# Substitutions in a minibinder against a QdtA cupin domain protein

The binder covers a stretch of β-strand surface, along with nearby loops and a short helical segment, on the sugar 3,4-ketoisomerase QdtA cupin domain-containing protein from Bacteroidota. All structures and binding effects described here are inferred by computation, and none is measured.

Target sequence: MNEKPGLIVGGNHVDHRGALSFANDFHMDEVKRFYTIGHPDTATVRAWQGHKKEKKWFYVVSGSFHILVVKPDDWKTPSLDLDPDKFLLNEQSSEVLYVPAGYATGLKAAEINSKIIVFSDFTVEQSSNDNYRFDPELWCDWNKI

Starting minibinder, 63 residues: SEEDIQRLVQLAIDFAKEQIDNLDPRFDFQLYADDGKKNYVLLTYKNGEIEAEGFSEEEFRRR

Backbone model:
């Protein structure tokens, strides 16, 4: 049974002190690391980062990101006609995108000065041994996103 | 061990360089990670500068 990418929906609480964003259904007990990437512009693409075994969770801290996910049918010579699932996350949605093992991901900021946090169930060493890269233009015309 | 910590720091630096093509100074990056052996690394890249610090669990608890 293969898992599919999906949104973990959180919430917000706003009062006179400000806003609190949360995603309580994101169970973080298997997370071993996280990192943040800040994009000053909307032109830069980070694609495609594939993992056979590593799981990842994506959360937009500031601004907005397009997050595209695709399941390669072959890790050496994947089909050219694969159609990625497309997500648009922003700081107001309080959503975590879960990406299971066996997917490749692509990112592009939708607003200037956007920041995204990525959680992973792999250590840095484990991830370095499970990294499969594909040409950014393989499955998406990023100029049309 | 200190050797394990140094290895983890280098892995973190390599990961940052992979994520930020040619360490483009326009982008920032931050990584917090462990090696599964109770060693930890914090790496920050901003304004073209990498700062990376590795520490043991004991050292982390004292921070």

Each variant is built on and compared with the parent sequence, meaning the best design up to that point. Substitutions are always in the binder. The starting design has no reliably modelled position on the target, so its contacts cannot be assigned.

1. Phe15 to Trp in the first helix, with Asp28 to Met and Leu31 to Val in the first strand, is predicted to diminish binding. The substitutions enlarge an aromatic ring, remove a negative charge and shorten a hydrophobic side chain. Neither design is placed with confidence, so contacts cannot explain the decline.

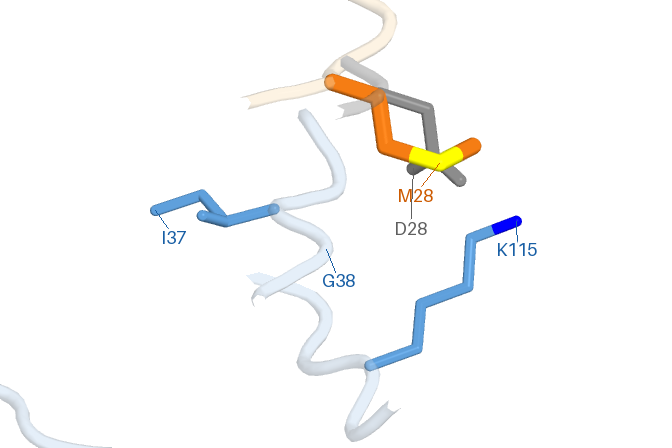
Asp28 to Met is shown near target Ile37, Gly38 and Lys115, with the old side chain gray, the new one orange and target residues blue. These views use one predicted model apiece and draw its polar contacts as dashes; the text follows the consensus of the predictions, so the two can differ.

2. With Phe15 to Gln, Leu31 to Phe and Ala33 to Tyr, computed binding goes down. The helix gives up an aromatic ring while the strand gains bulky ones. The binder's placement remains uncertain, and the three effects cannot be separated.

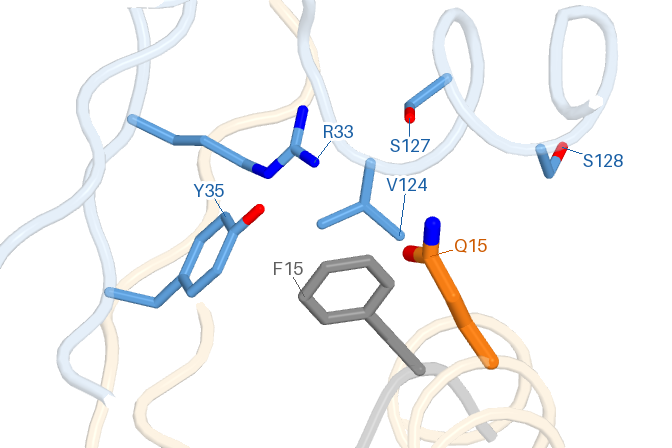
Phe15 to Gln is shown with target Arg33, Tyr35, Val124, Ser127 and Ser128.

3. The Asp34 to Arg variant is predicted to bind more weakly. This reverses a charge on the first strand, but without a dependable model of the complex, no target residue can be tied to the loss.

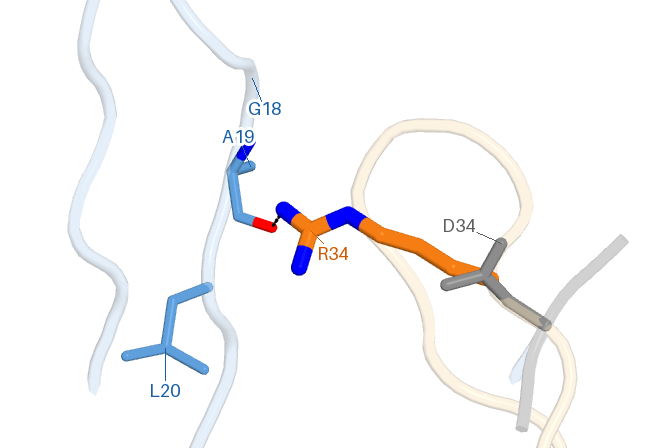
Asp34 to Arg appears near target Gly18, Ala19 and Leu20, with the parent overlaid on the variant's pose.

4. Combining Gln19 to Phe, Arg26 to Gln and Leu31 to Gly is predicted to diminish binding. The helix loses an amide, the following loop loses a positive charge, and the strand loses a side chain. Glycine often destabilizes strands, although there are no trustworthy contacts to settle the cause.

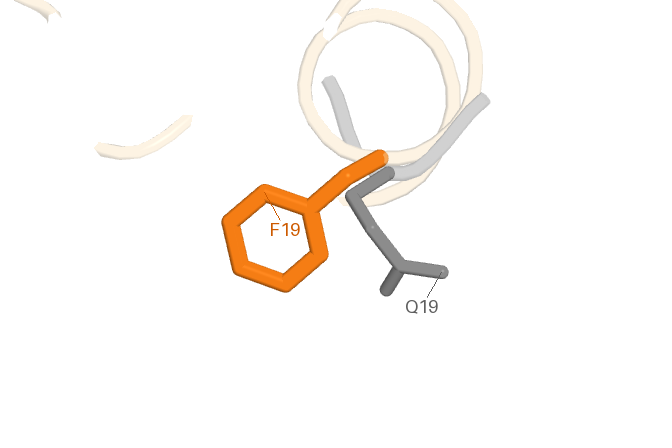
Gln19 to Phe is shown with the parent overlaid on the variant's pose and no target residue close enough to draw.

5. For Leu31 to Phe alone, computed binding goes down. A rigid ring appears to suit this strand position less than leucine does, though the uncertain placement leaves the reason open. The starting design is still the parent sequence.

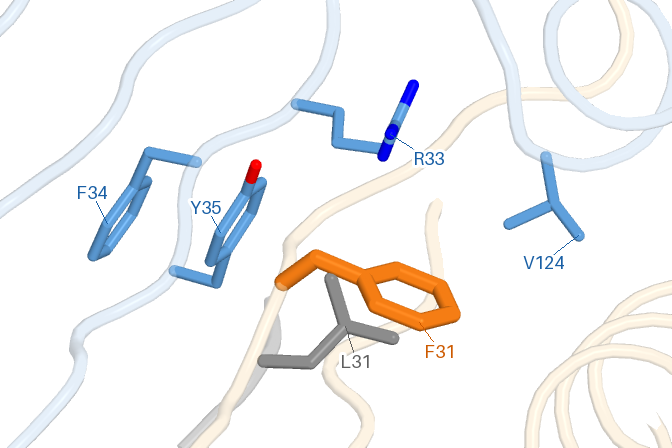
Leu31 to Phe is shown with target Arg33, Phe34, Tyr35 and Val124.

6. Gln30 to Leu is predicted to boost binding greatly. The binder now takes a well-defined position, in which Leu30 rests against target Phe34 and forms a backbone-to-backbone hydrogen bond with target Thr36. Glutamine has the same backbone groups, so the gain probably comes from offering a nonpolar side chain to the aromatic ring, which may help the binder and target strands pair. This variant becomes the parent sequence.

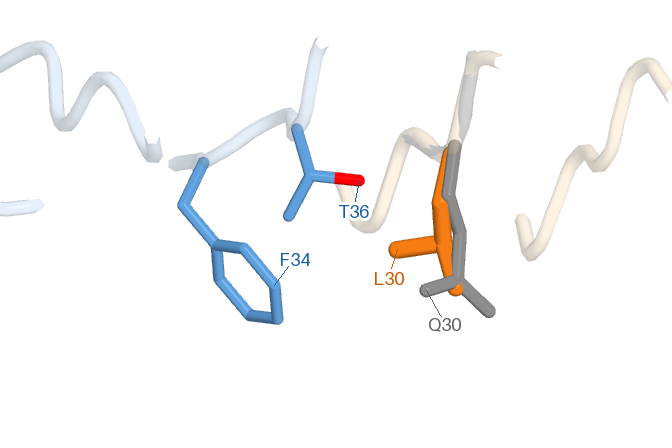
Gln30 to Leu is shown beside target Phe34 and Thr36.

7. With Tyr32 to Phe, the design is predicted to bind more tightly. Either residue at this strand position lies against target Phe34 and hydrogen-bonds to it backbone to backbone, so the local contacts do not explain why removing the hydroxyl helps. Elsewhere, binder Phe15 gains contact with target Val124, perhaps reflecting a closer fit of the helix. Phe32 joins Leu30 in the parent sequence.

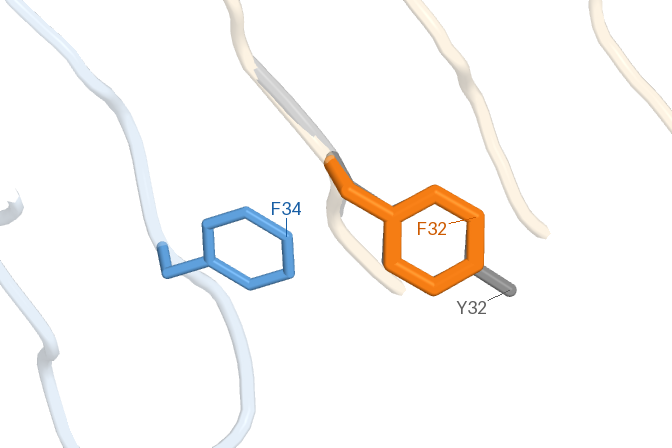
Tyr32 to Phe is shown beside target Phe34.

8. When Glu18 to Ala, Phe29 to Gln and Phe32 to Tyr are combined, computed binding goes down sharply. In the parent, Glu18 on the helix forms a salt bridge with target Arg133 and a hydrogen bond with target Asn131, while Phe29 on the strand covers target Tyr35 and Ile37. The variant has no reliable placement. Tyr32 allows a defined complex in variant 6, so its return is unlikely to be the whole cause. Losing the hydrophobic Phe29 may contribute, but that change is not isolated.

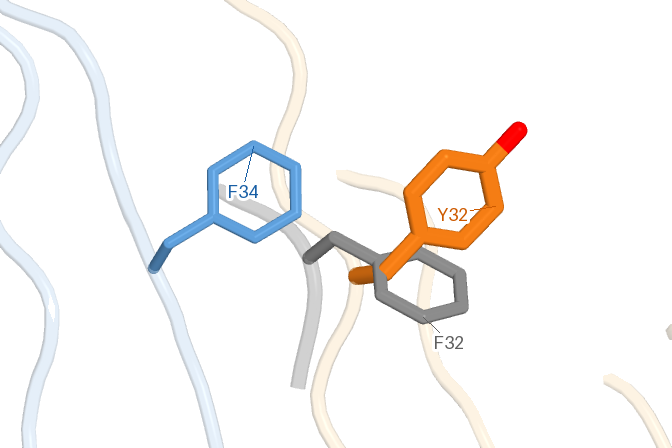
Phe32 to Tyr appears beside target Phe34, with the variant overlaid on the parent's pose.

9. Gly36 to Asp is predicted to diminish binding severely. This loop glycine only grazes target Thr123, yet with aspartate the complex becomes uncertain. So slight a contact does not account for the loss. The loop may need a backbone shape that glycine adopts easily, or may tolerate a charge poorly.

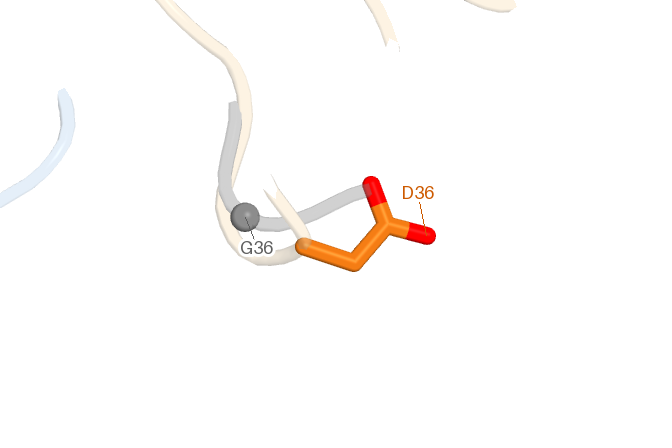
Gly36 to Asp is overlaid on the parent's pose, with no target residue close enough to draw.

10. Glu18 to Gln leaves computed binding about the same. Glutamate hydrogen-bonds to target Asn131 and lies against target Arg133 in a salt bridge, whereas the neutral glutamine just brushes both. The charge pair seems to add little, possibly because water competes for it. The parent sequence keeps Glu18.

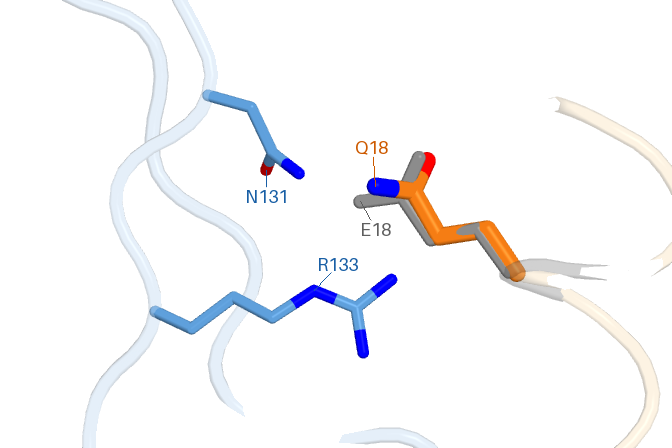
Glu18 to Gln is shown with target Asn131 and Arg133.

11. The Arg26 to Trp variant is predicted to bind far more weakly. From its loop, arginine leans on target Pro40 and forms a salt bridge with target Asp41. With tryptophan, the binder is no longer placed with confidence. The lost charge pairing, the bulk of the ring or both could be responsible.

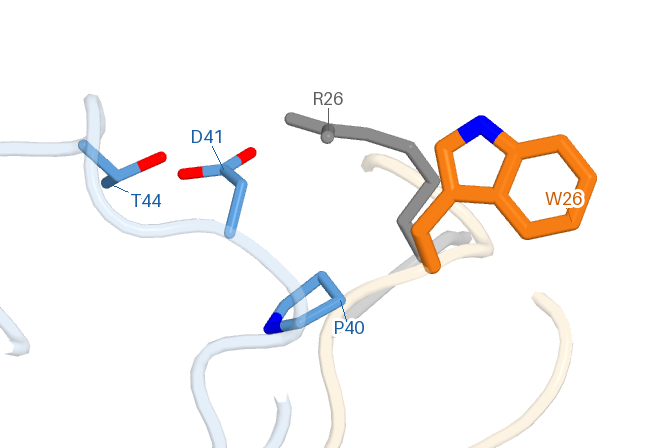
Arg26 to Trp is shown with target Pro40, Asp41 and Thr44.

12. With Phe15 to Tyr, Glu18 to Trp and Asp34 to Trp, computed binding goes up. Tyr15 retains the ring's packing against target Tyr35 and Val124 and adds hydrogen bonds to target Arg33 and Tyr35, as its hydroxyl allows. Trp18 gives up the salt bridge to spread across target Gln49, Asn131 and Arg133, and its backbone hydrogen-bonds to that arginine. Trp34 keeps the backbone pairing with target Lys32 and now also lies against it. Broad rings plausibly suit the long side chains of arginine and lysine. Elsewhere, binder Asp21 gains a salt bridge with target Arg133, binder Arg26 stops packing against target Pro40, and binder Asp28 loses a hydrogen bond to the backbone of target Gly38 and a salt bridge with target Lys115. No substitution can be credited alone, and all three enter the parent sequence.

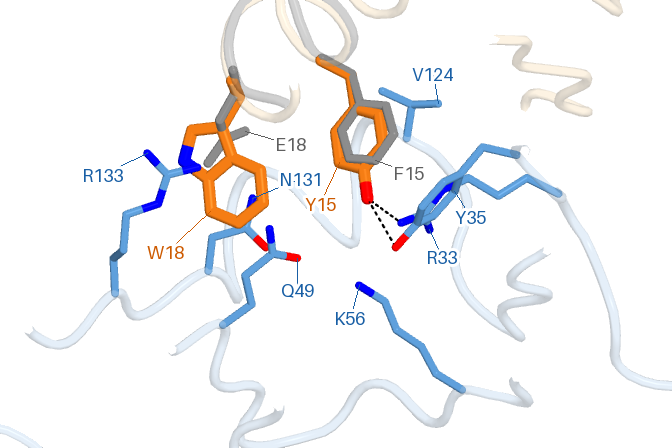
Phe15 to Tyr and Glu18 to Trp are shown with target Arg33, Tyr35, Gln49, Lys56, Val124, Asn131 and Arg133.

13. Together, Tyr15 to Asn, Arg26 to Val and Leu31 to Arg are predicted to diminish binding greatly. They remove the ring at position 15 and the charge paired with target Asp41, and put a positive group where leucine nestles among target Arg33, Tyr35 and Val124. Repulsion from that target arginine is plausible, but the variant has no dependable placement and any of the changes could contribute.

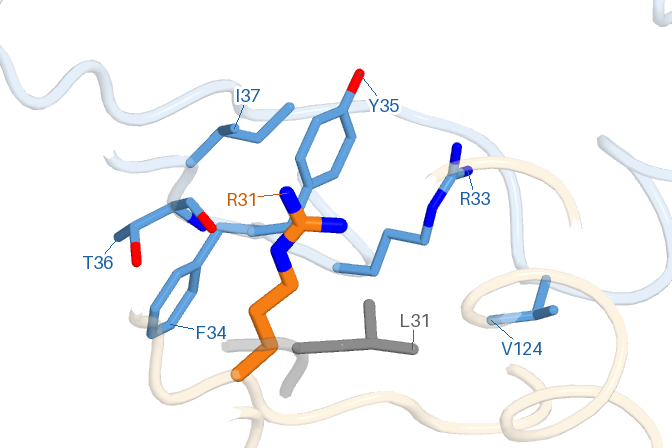
Leu31 to Arg is overlaid on the parent's pose, near target residues including Arg33, Tyr35 and Val124.

14. For Ala33 to Thr, computed binding goes down steeply. Alanine on the strand sits against target Arg33, and threonine keeps that contact while also reaching target Val124. The contacts alone do not explain the drop. A branched, partly polar side chain may crowd a space that fits a methyl group.

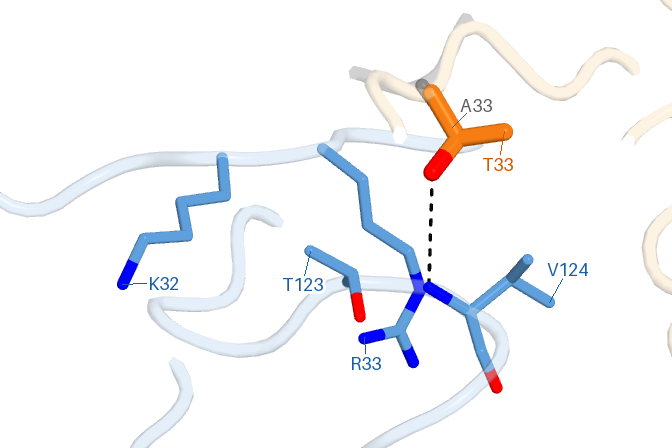
Ala33 to Thr is shown with target Lys32, Arg33, Thr123 and Val124.

15. The variant carrying Ala12 to Ile, Gln19 to Phe and Arg26 to Val is predicted to bind much more weakly. In the parent helix, Ala12 skims target Val124, while Gln19 rests on target Tyr35, hydrogen-bonds to it and to target Gln49, and bonds through its backbone to target Arg46. Phenylalanine cannot replace the amide's hydrogen bonds, and valine cannot form the salt bridge with target Asp41. Either loss may matter, but the variant's position is unresolved.

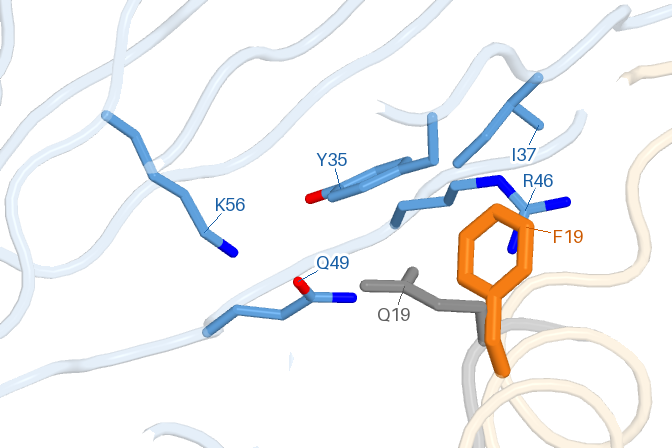
Gln19 to Phe is overlaid on the parent's pose, with target Tyr35, Ile37, Arg46, Gln49 and Lys56.

16. Phe27 to Tyr is predicted to diminish binding by a wide margin. Both rings at this loop position contact target His39, Pro40 and Thr44, and tyrosine adds a hydrogen bond to the threonine. Binder Tyr15, however, loses its packing against target Val124. Accommodating the hydroxyl may shift the binder at a cost greater than the new bond repays.

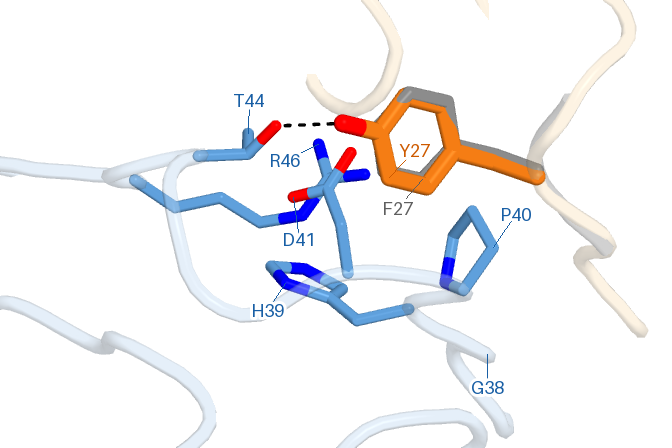
Phe27 to Tyr is shown among target residues including His39, Pro40 and Thr44.

17. With Tyr15 to Phe, Trp18 to Ser and Gln19 to Glu, computed binding goes down heavily. The helix loses the hydroxyl near target Arg33 and Tyr35 and the ring covering target Gln49, Asn131 and Arg133, while a hydrogen-bonding amide becomes an acid. No reliable complex emerges. These helix residues seem important as a group, though their separate shares are unknown.

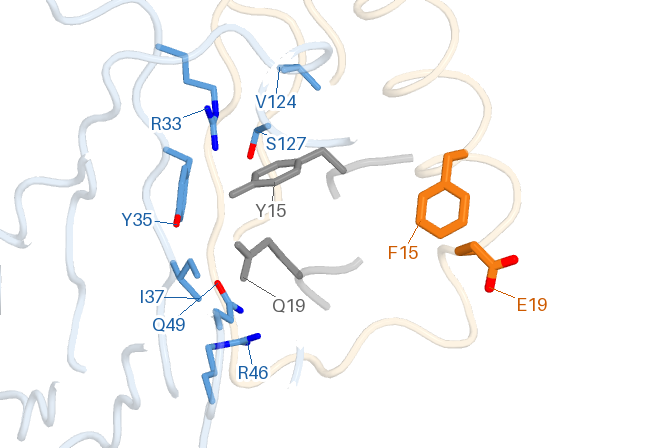
Tyr15 to Phe and Gln19 to Glu are overlaid on the parent's pose, near target residues including Arg33, Tyr35, Arg46, Gln49 and Val124.

The best design overall is variant 12, which is predicted to bind far more tightly than the start and has a confidently modelled interface. It carries Phe15 to Tyr, Glu18 to Trp, Gln30 to Leu, Tyr32 to Phe and Asp34 to Trp.

Final sequence: SEEDIQRLVQLAIDYAKWQIDNLDPRFDFLLFAWDGKKNYVLLTYKNGEIEAEGFSEEEFRRR

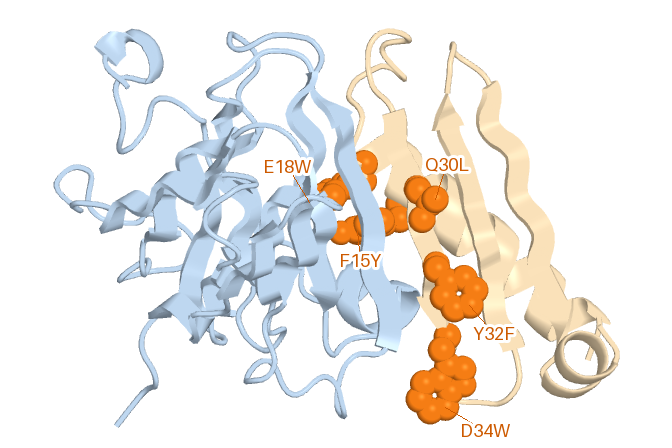
The whole final complex is shown with the target pale blue, the binder pale orange and the side chains that differ from the start as orange spheres.

The predictions favor a binder that pairs a largely hydrophobic strand with the target's own. The backbones of binder Asp28, Leu30, Phe32 and Trp34 bond to those of target Gly38, Thr36, Phe34 and Lys32, respectively. Single substitutions support leucine over glutamine at position 30 and phenylalanine over tyrosine at 32. Between these, binder Phe29, Leu31 and a small Ala33 cover the patch formed by target Arg33, Tyr35, Ile37 and Val124.

On the helix, the favored design combines packing with hydrogen bonding: Tyr15 and Gln19 engage target Tyr35, and Trp18 lies over target Arg133. Support for these residues, as for Phe29 and Trp34, comes from combined substitutions. In the binder's loops, the predictions prefer a positive Arg26 opposite target Asp41, a nonpolar Phe27 ring and glycine at 36. They disfavor added bulk at 31 or 33, a hydroxyl on the ring at 27 or 32, tryptophan at 26, arginine at 34 and aspartate at 36.